Client: The target is a PsbP C-terminal domain-containing protein from Mesangiospermae.

Target sequence: MSTRIGVRREAGILTTSSRVADNGRVYYQVEVNIKSYASSNELVAMPQEQKTRLEWDRHYLSVLGVENNQLYELRLQTPENVFLEEENDLRKVMDSFRVFKLSA

Starting minibinder: QNSSAIVSFLLGDLPKEVRIEIDGGVSDIEIKFKDYSLVVSVYLVENATEENLRELALEVAKEII

Computed backbone of the complex, before any changes:
């Protein structure tokens, strides 16, 4: 399984925010990035060069709301390079999230 | 017992509505296209309210991390 020496993971919450939407409800948004690096024991010509390789770099947007005392989530995940290219469109998707009580 | 809601969002200019019916479990609906995915989830917590929404959202974020 492990053919590498050292795996480093960086994960964190980038932003949190709340808003009141046009339906009068409160929504809470969380933004997360997760990076995972692998190291190898390859020789390098210049010692100051780092021998780690980025293997995983994903962006997560999560928006949550409450209805009927239940918690609802829309979660988007994407490779970071896709997020950088489509950020405005993806944020618009998340900003459009609404939860409504089902009318009979 | 059972509760129901409609989740809505826009994909580009296209409105999407997903009917969620809860019967004692977490319901997930995954929509994949291109290089990303969207998942709609419902969580059975004891009492989700707007007052504890931040706390619940942070707990969800810890599960992502």
């Amino acid at each position: 399984m492990s053919t590498r020496i050292g795996v480093r993971r960086e994960a964190g919450i980038l932003t949190t925010s709340s808003r009141v939407a046009d339906n009068g409800r409160v929504y809470y948004q969380v933004e997360v990035n997760i990076k995972s690096y692998a190291s190898s024991n390859e020789l390098v010509a210049m010692p100051q060069e780092q021998k780690t390789r980025l293997e995983w770099d994903r962006h997560y947007l999560s928006v949550l709301g409450v209805e009927n005392n239940q918690l609802y989530e829309l979660r988007l995940q994407t490779p970071e390079n896709v997020f950088l290219e489509e950020e405005n469109d993806l944020r618009k998707v998340m900003d459009s999230f609404r939860v409504f009580k089902l009318s009979a | 017992q059972n509760s129901s809601a409609i989740v809505s969002f826009l994909l580009g200019d296209l409105p999407k509505e997903v009917r969620i019916e809860i019967d004692g479990g977490v319901s997930d609906i995954e929509i994949k296209f291109k290089d990303y995915s969207l998942v709609v989830s419902v969580y059975l917590v004891e009492n989700a309210t707007e007052e504890n929404l931040r706390e619940l959202a942070l707990e969800v974020a810890k599960e992502i991390i």

Consultant: All structures and binding effects here are computed estimates that only experiments could confirm.

Client: Do the binder substitutions D35→N and I64→R bring about stronger predicted binding than the starting design?

Consultant: No, it is about the same, so the start remains the incumbent. In a binder loop, N35 keeps target V82 but leaves P79. In the helix, R64 gives up target V32 and forms a salt bridge with E73, but lies near the target's positive R75. Attraction and repulsion may roughly cancel.

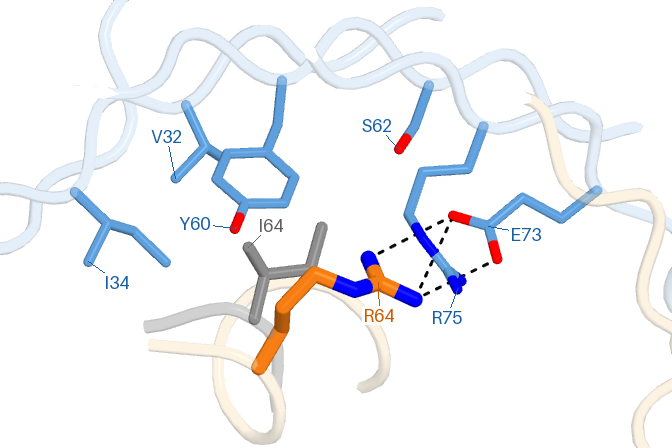
I64→R is shown with target V32, Y60, E73 and R75, with the old side chain gray, the new one orange and target residues blue. Throughout, dashed lines are the polar contacts of just the one model drawn; the text goes by what most predictions agree on, which may be fewer bonds.

Client: Would you expect F9→K and V45→T to loosen the binder's hold?

Consultant: Yes, the modelled hold loosens. F9, in the binder's first strand, rests against target L74, while K9 finds no steady partner. Lysine is probably a poor match for that hydrophobic spot. Binder S4 also loses target N68 and L102. Loop position 45 only grazes the target either way.

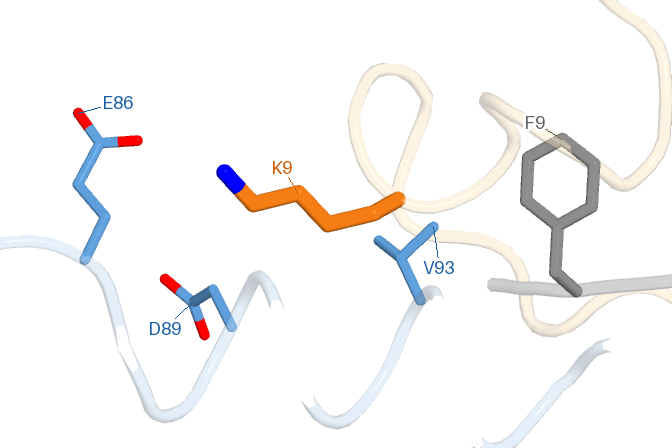
F9→K is shown with target E86, D89 and V93, the old binder overlaid on the new pose.

Client: In brief, what is the expected effect of S8→P and D35→L?

Consultant: They are expected to diminish binding. Binder S8 makes a backbone hydrogen bond with target R98, which P8 loses. Proline has no amide hydrogen and plausibly disrupts the strand pairing. L35 also largely loses the aspartate's contacts with target P79 and V82.

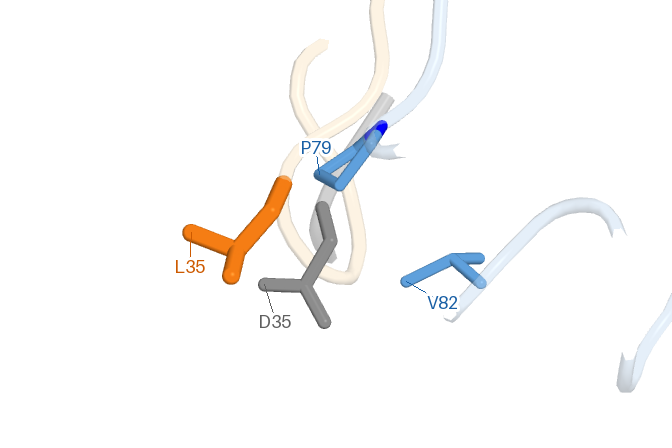
D35→L is shown with target P79 and V82.

Client: Do S8→I and L53→F give stronger predicted binding than the incumbent?

Consultant: No, it is far weaker. I8 keeps the bond to target R98 and adds F100. In the binder helix, L53 sits against target V26, Y27, Y28 and L64. F53 reaches further, to G65, V66 and L71, but binder A48 and L56 lose L71. The ring may crowd its neighbours, though the two substitutions cannot be separated.

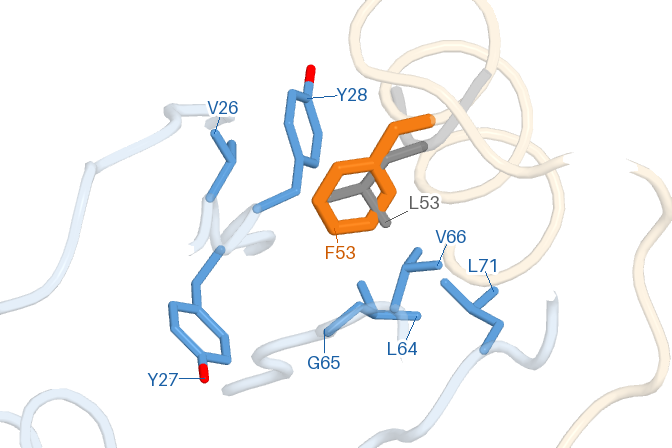
L53→F is shown with target V26, Y28, L64, V66 and L71.

Client: Would you expect A48→K and R54→G to loosen the hold?

Consultant: Yes, the predicted hold is looser. The binder's loop residue A48 nestles among target V66, N69, Q70 and L71, with a backbone bond to N69. K48 merely brushes N69, suggesting little room for a long side chain. G54 forfeits the arginine's hydrogen bond to target Y28, and glycine tends to destabilize helices.

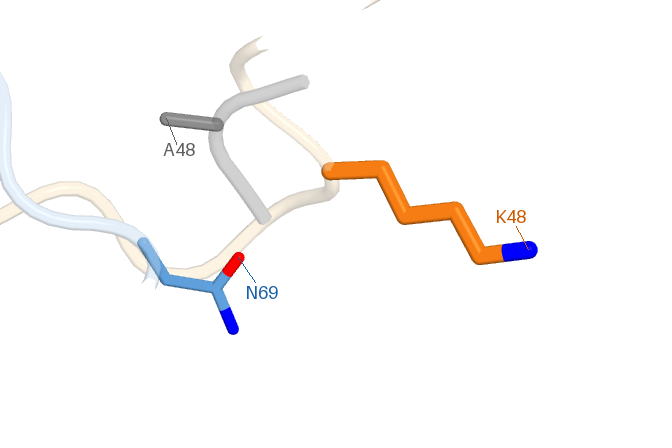
A48→K is shown with target N69, the old binder overlaid on the new pose.

Client: What should I expect from S37→T and S41→H?

Consultant: Essentially no change in predicted binding, so the incumbent stays. Both lie in the binder's fourth strand and keep their backbone bonds, 37 with target Q77 and 41 with E73. Such pairing does not involve the side chains, which may explain the tolerance.

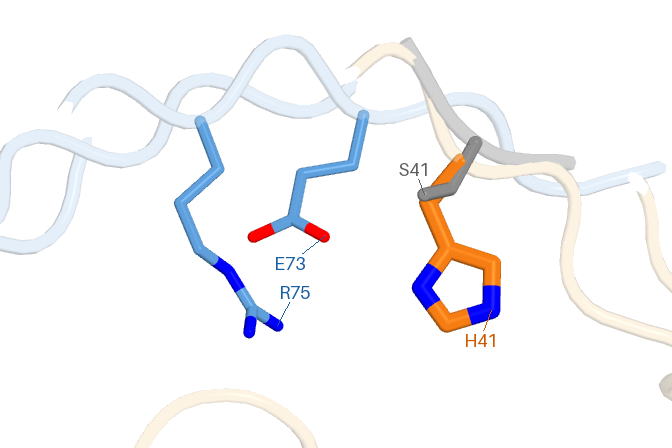
S41→H is shown with target E73 and R75.

Client: Do I22→M and V40→W strengthen predicted binding?

Consultant: No, it weakens. The binder's loop residue M22 keeps target Q70 and adds Y72, while W40, like the valine, hardly meets E73 and L74. These contacts do not explain the loss. Tryptophan might fit poorly within the binder itself.

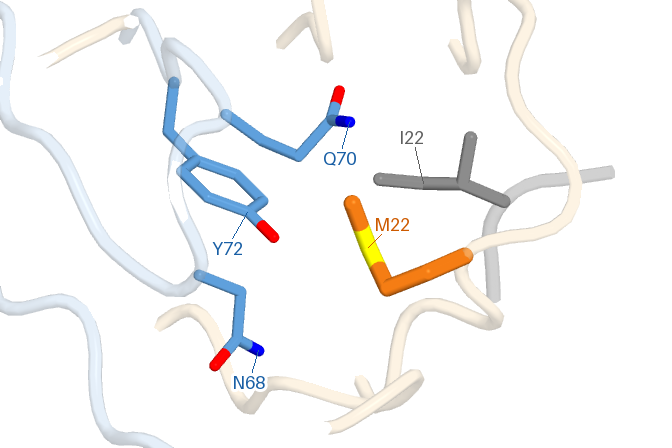
I22→M is shown with target N68, Q70 and Y72.

Client: Would A5→K and L56→I be expected to loosen the hold?

Consultant: Yes, it loosens in the prediction. In the first strand, K5 keeps target Y72 and adds E67 and K101. However, binder S4 loses its bond to target N68, R19 loses L102, and I20 loses Y72, so the longer side chain may displace its surroundings. In the helix, I56 touches target L71 just as leucine does.

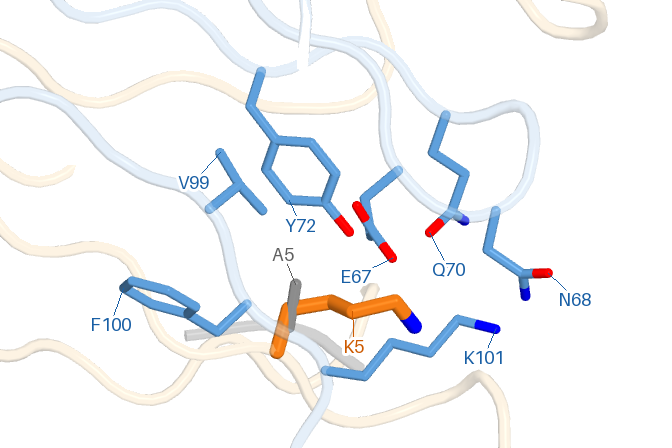
A5→K is shown with target E67, Y72 and K101.

Client: Briefly, what is the expected effect of S4→Y and L53→W?

Consultant: Diminished binding is expected. Near the binder's N-terminus, Y4 retains only the backbone bond with target L102. W53 shifts from target V26 and Y27 toward G65, V66 and L71, while binder A48 and E50 lose their bonds to N69 and V26. Again, a ring at 53 seems to disturb the adjoining loop.

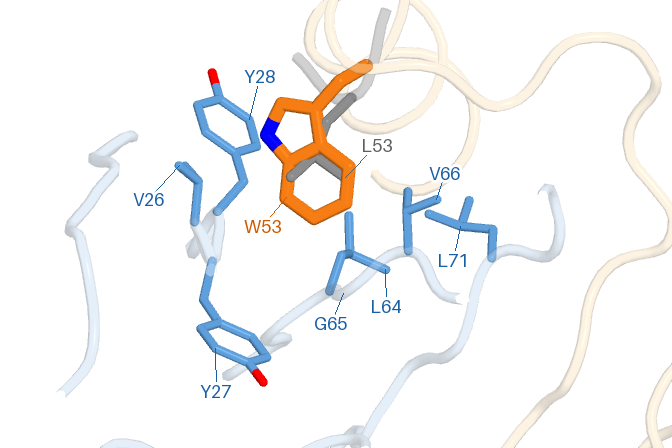
L53→W is shown with target V26, Y28, L64, V66 and L71.

Client: Do S4→A and I64→L bring stronger predicted binding than the incumbent?

Consultant: Yes, and this design becomes the incumbent. A4 stays against target L102, though the bond to N68 goes. Binder L64 keeps target V32, Y60 and R75 and also reaches I34, so leucine's shape may suit this largely hydrophobic patch better. Binder E50 gains a salt bridge with target R25 too. Neither substitution can take sole credit.

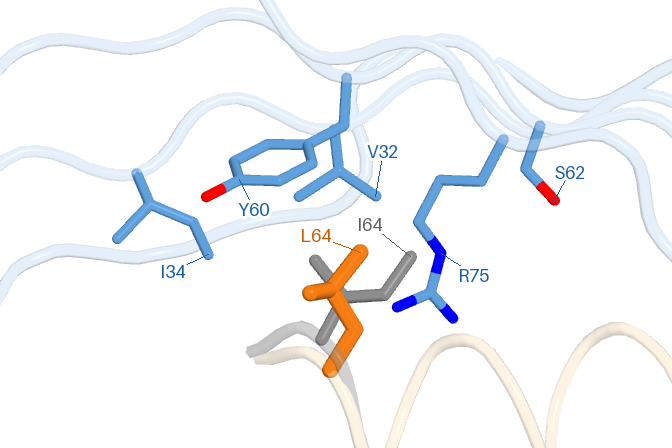
I64→L is shown with target V32, I34, Y60 and R75.

Client: Would you expect F9→Y and I22→Y to loosen that hold?

Consultant: Yes, the computed hold loosens. Y22 trades target N68 for a hydrogen bond with Q70, but Y9 loses L74, and binder A4 and I6 lose their backbone bonds with target L102 and F100. Even an added hydroxyl at 9 may be enough to unsettle the first strand.

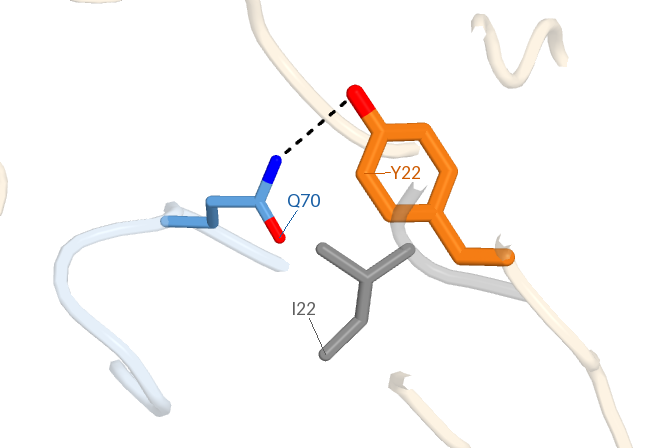
I22→Y is shown with target Q70, the old binder overlaid on the new pose.

Client: And the expected effect of I6→L and L53→H?

Consultant: A large drop in predicted binding. L6 preserves its strand pairing and adds side-chain contact with target F100. H53 leaves target V26 and hydrogen-bonds to the backbone of target L64. That bond probably cannot repay burying a polar ring on a hydrophobic surface, though L6 may contribute.

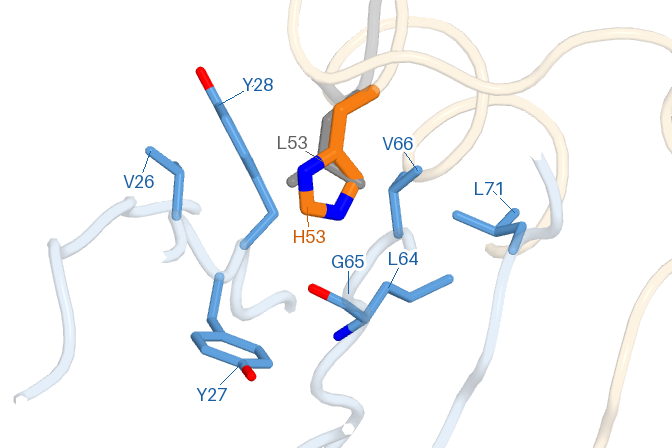
L53→H is shown with target V26, Y28, L64 and V66.

Client: Do the helix substitutions L56→F and A61→E improve predicted binding?

Consultant: No, it roughly matches the incumbent, which stays. F56 touches target L71 as before. E61 swaps target I13 for V30 and hydrogen-bonds to S62, but approaches the negative E73, which may offset the new bond.

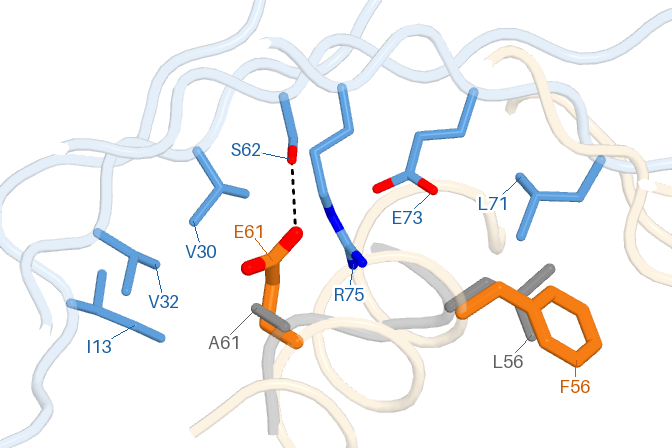
A61→E and L56→F are shown with target I13, V30, S62, L71 and E73.

Client: Would you expect S37→D and E50→Q to loosen the hold?

Consultant: No, the predicted hold is about unchanged, and neither is kept. D37 gains a salt bridge with target R58 and lies against Q77. In the loop, Q50 keeps the bond to target V26 but loses the salt bridge with R25. One charge pair seemingly replaces another.

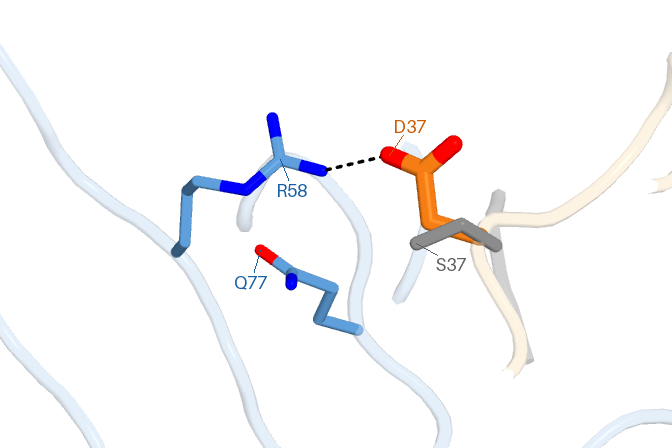
S37→D is shown with target R58 and Q77.

Client: In short, what is expected of S41→I and L53→G?

Consultant: Weaker binding is expected. I41 keeps its backbone bond with target E73 and adds side-chain contact. G53 abandons nearly all the leucine's contacts, and binder E50 loses its bond to target V26. With the ring variants, this suggests that 53 needs a medium-sized aliphatic side chain.

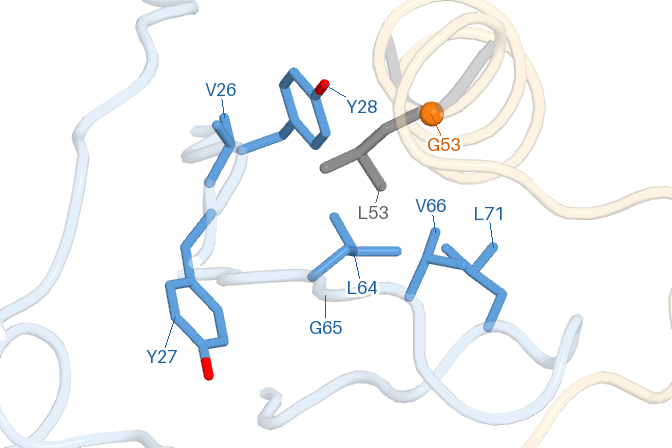
L53→G is shown with target V26, Y28, L64 and V66.

Client: Do F9→H and V42→N produce stronger predicted binding?

Consultant: No, it weakens. In the fourth strand, N42 stays against target Y72 and hydrogen-bonds to Q70 and the L71 backbone. But H9 loses target L74, and binder A4 and A5 come away from L102 and Y72. Every more polar replacement for F9 coincides with a loosened N-terminus, which points to phenylalanine as an anchor.

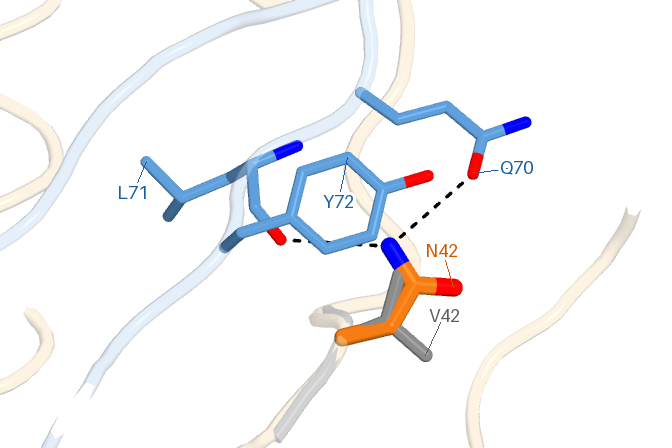
V42→N is shown with target Q70, L71 and Y72.

Client: Would you expect I20→L and V39→I to loosen the hold?

Consultant: No, they tighten it in the prediction, making this the incumbent. L20, in the binder's second strand, still meets target Y72, and I39, in the fourth, still pairs with the R75 backbone. The unchanged contacts do not explain the gain, though subtly better packing is possible.

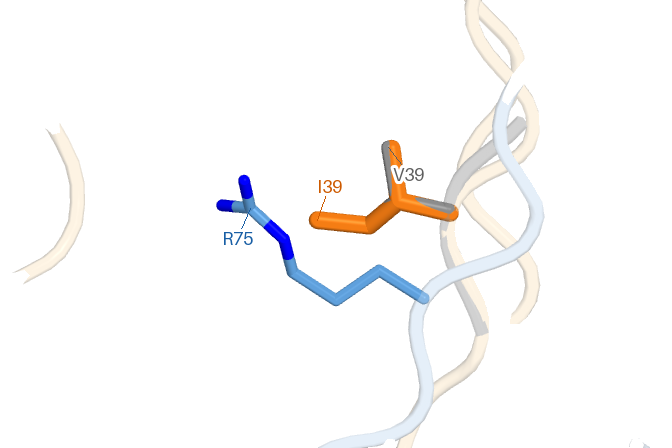
V39→I is shown with target R75.

Client: What is the expected effect of Q1→L and L64→I?

Consultant: They are expected to diminish binding. Binder position 1 has no steady target contact either way. Restoring isoleucine at 64 loses target I34 and a backbone bond to R9, and binder A57 loses target L64. This supports a preference for leucine at the helix end, although the substitution is again paired.

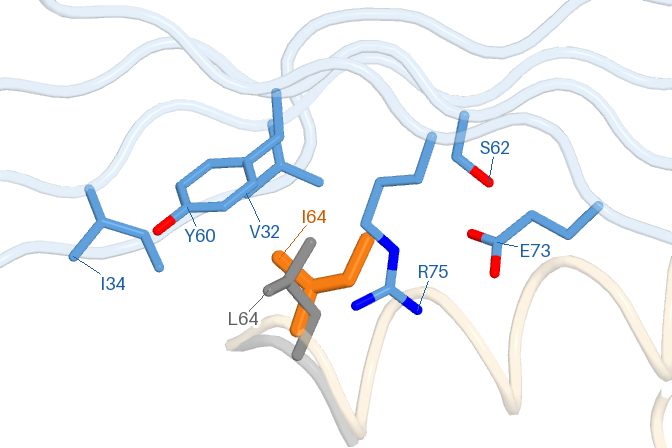
L64→I is shown with target V32, I34, Y60 and R75.

Client: Do L10→R and S37→L give stronger predicted binding than the incumbent?

Consultant: Yes, and both are kept. In the first strand, R10 holds target S96 just as leucine does. L37 retains the backbone pairing with target Q77, replacing serine's additional hydrogen bond with side-chain packing. Nearby, binder K34 gains a salt bridge and Y36 a hydrogen bond with target E86. This region may settle better, but either substitution could be responsible.

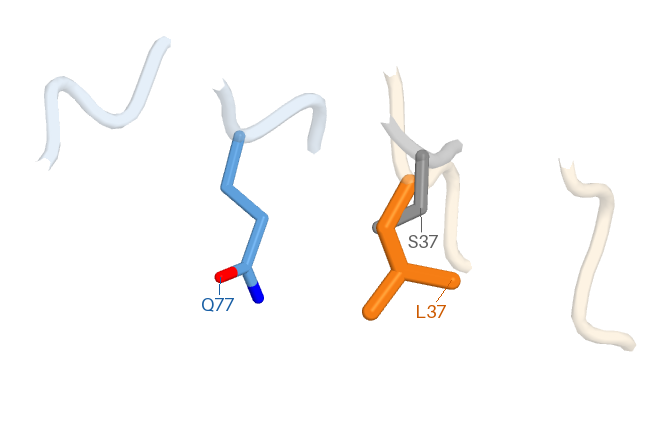
S37→L is shown with target Q77.

Client: Which design is best overall?

Consultant: This one, carrying S4→A, L10→R, I20→L, S37→L, V39→I and I64→L. It is predicted to bind far better than the start, with a confidently modelled interface.

Final sequence: QNSAAIVSFRLGDLPKEVRLEIDGGVSDIEIKFKDYLLIVSVYLVENATEENLRELALEVAKELI

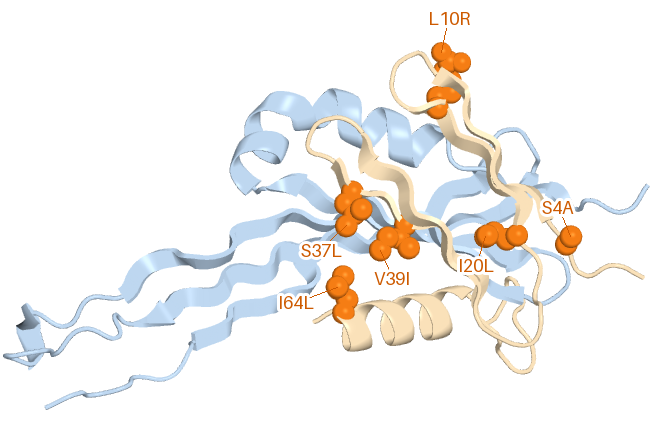
The final complex is shown with the target pale blue, the binder pale orange and the changed side chains as orange spheres.

Client: What does this target want from a binder?

Consultant: The predictions favor two paired strands and a helix with a hydrophobic face. Binder positions 4, 6 and 8 pair with target L102, F100 and R98, while 37, 39, 41 and 43 pair with Q77, R75, E73 and L71. Position 37 accepts varied side chains, with leucine in the best design.

They also favor binder phenylalanine at 9 against target L74, alanine at 48 beside N69, leucine at 53 against Y28 and its neighbours, and leucine at 64 reaching V32 and I34. Binder R54 and Y36 supply hydrogen bonds to target Y28 and E86.

With the caution that all substitutions come in pairs, the predictions argue against proline at 8, polar groups at 9, lysine at 5 or 48, and rings or glycine at 53. Extra contacts seem to help little when they displace existing ones.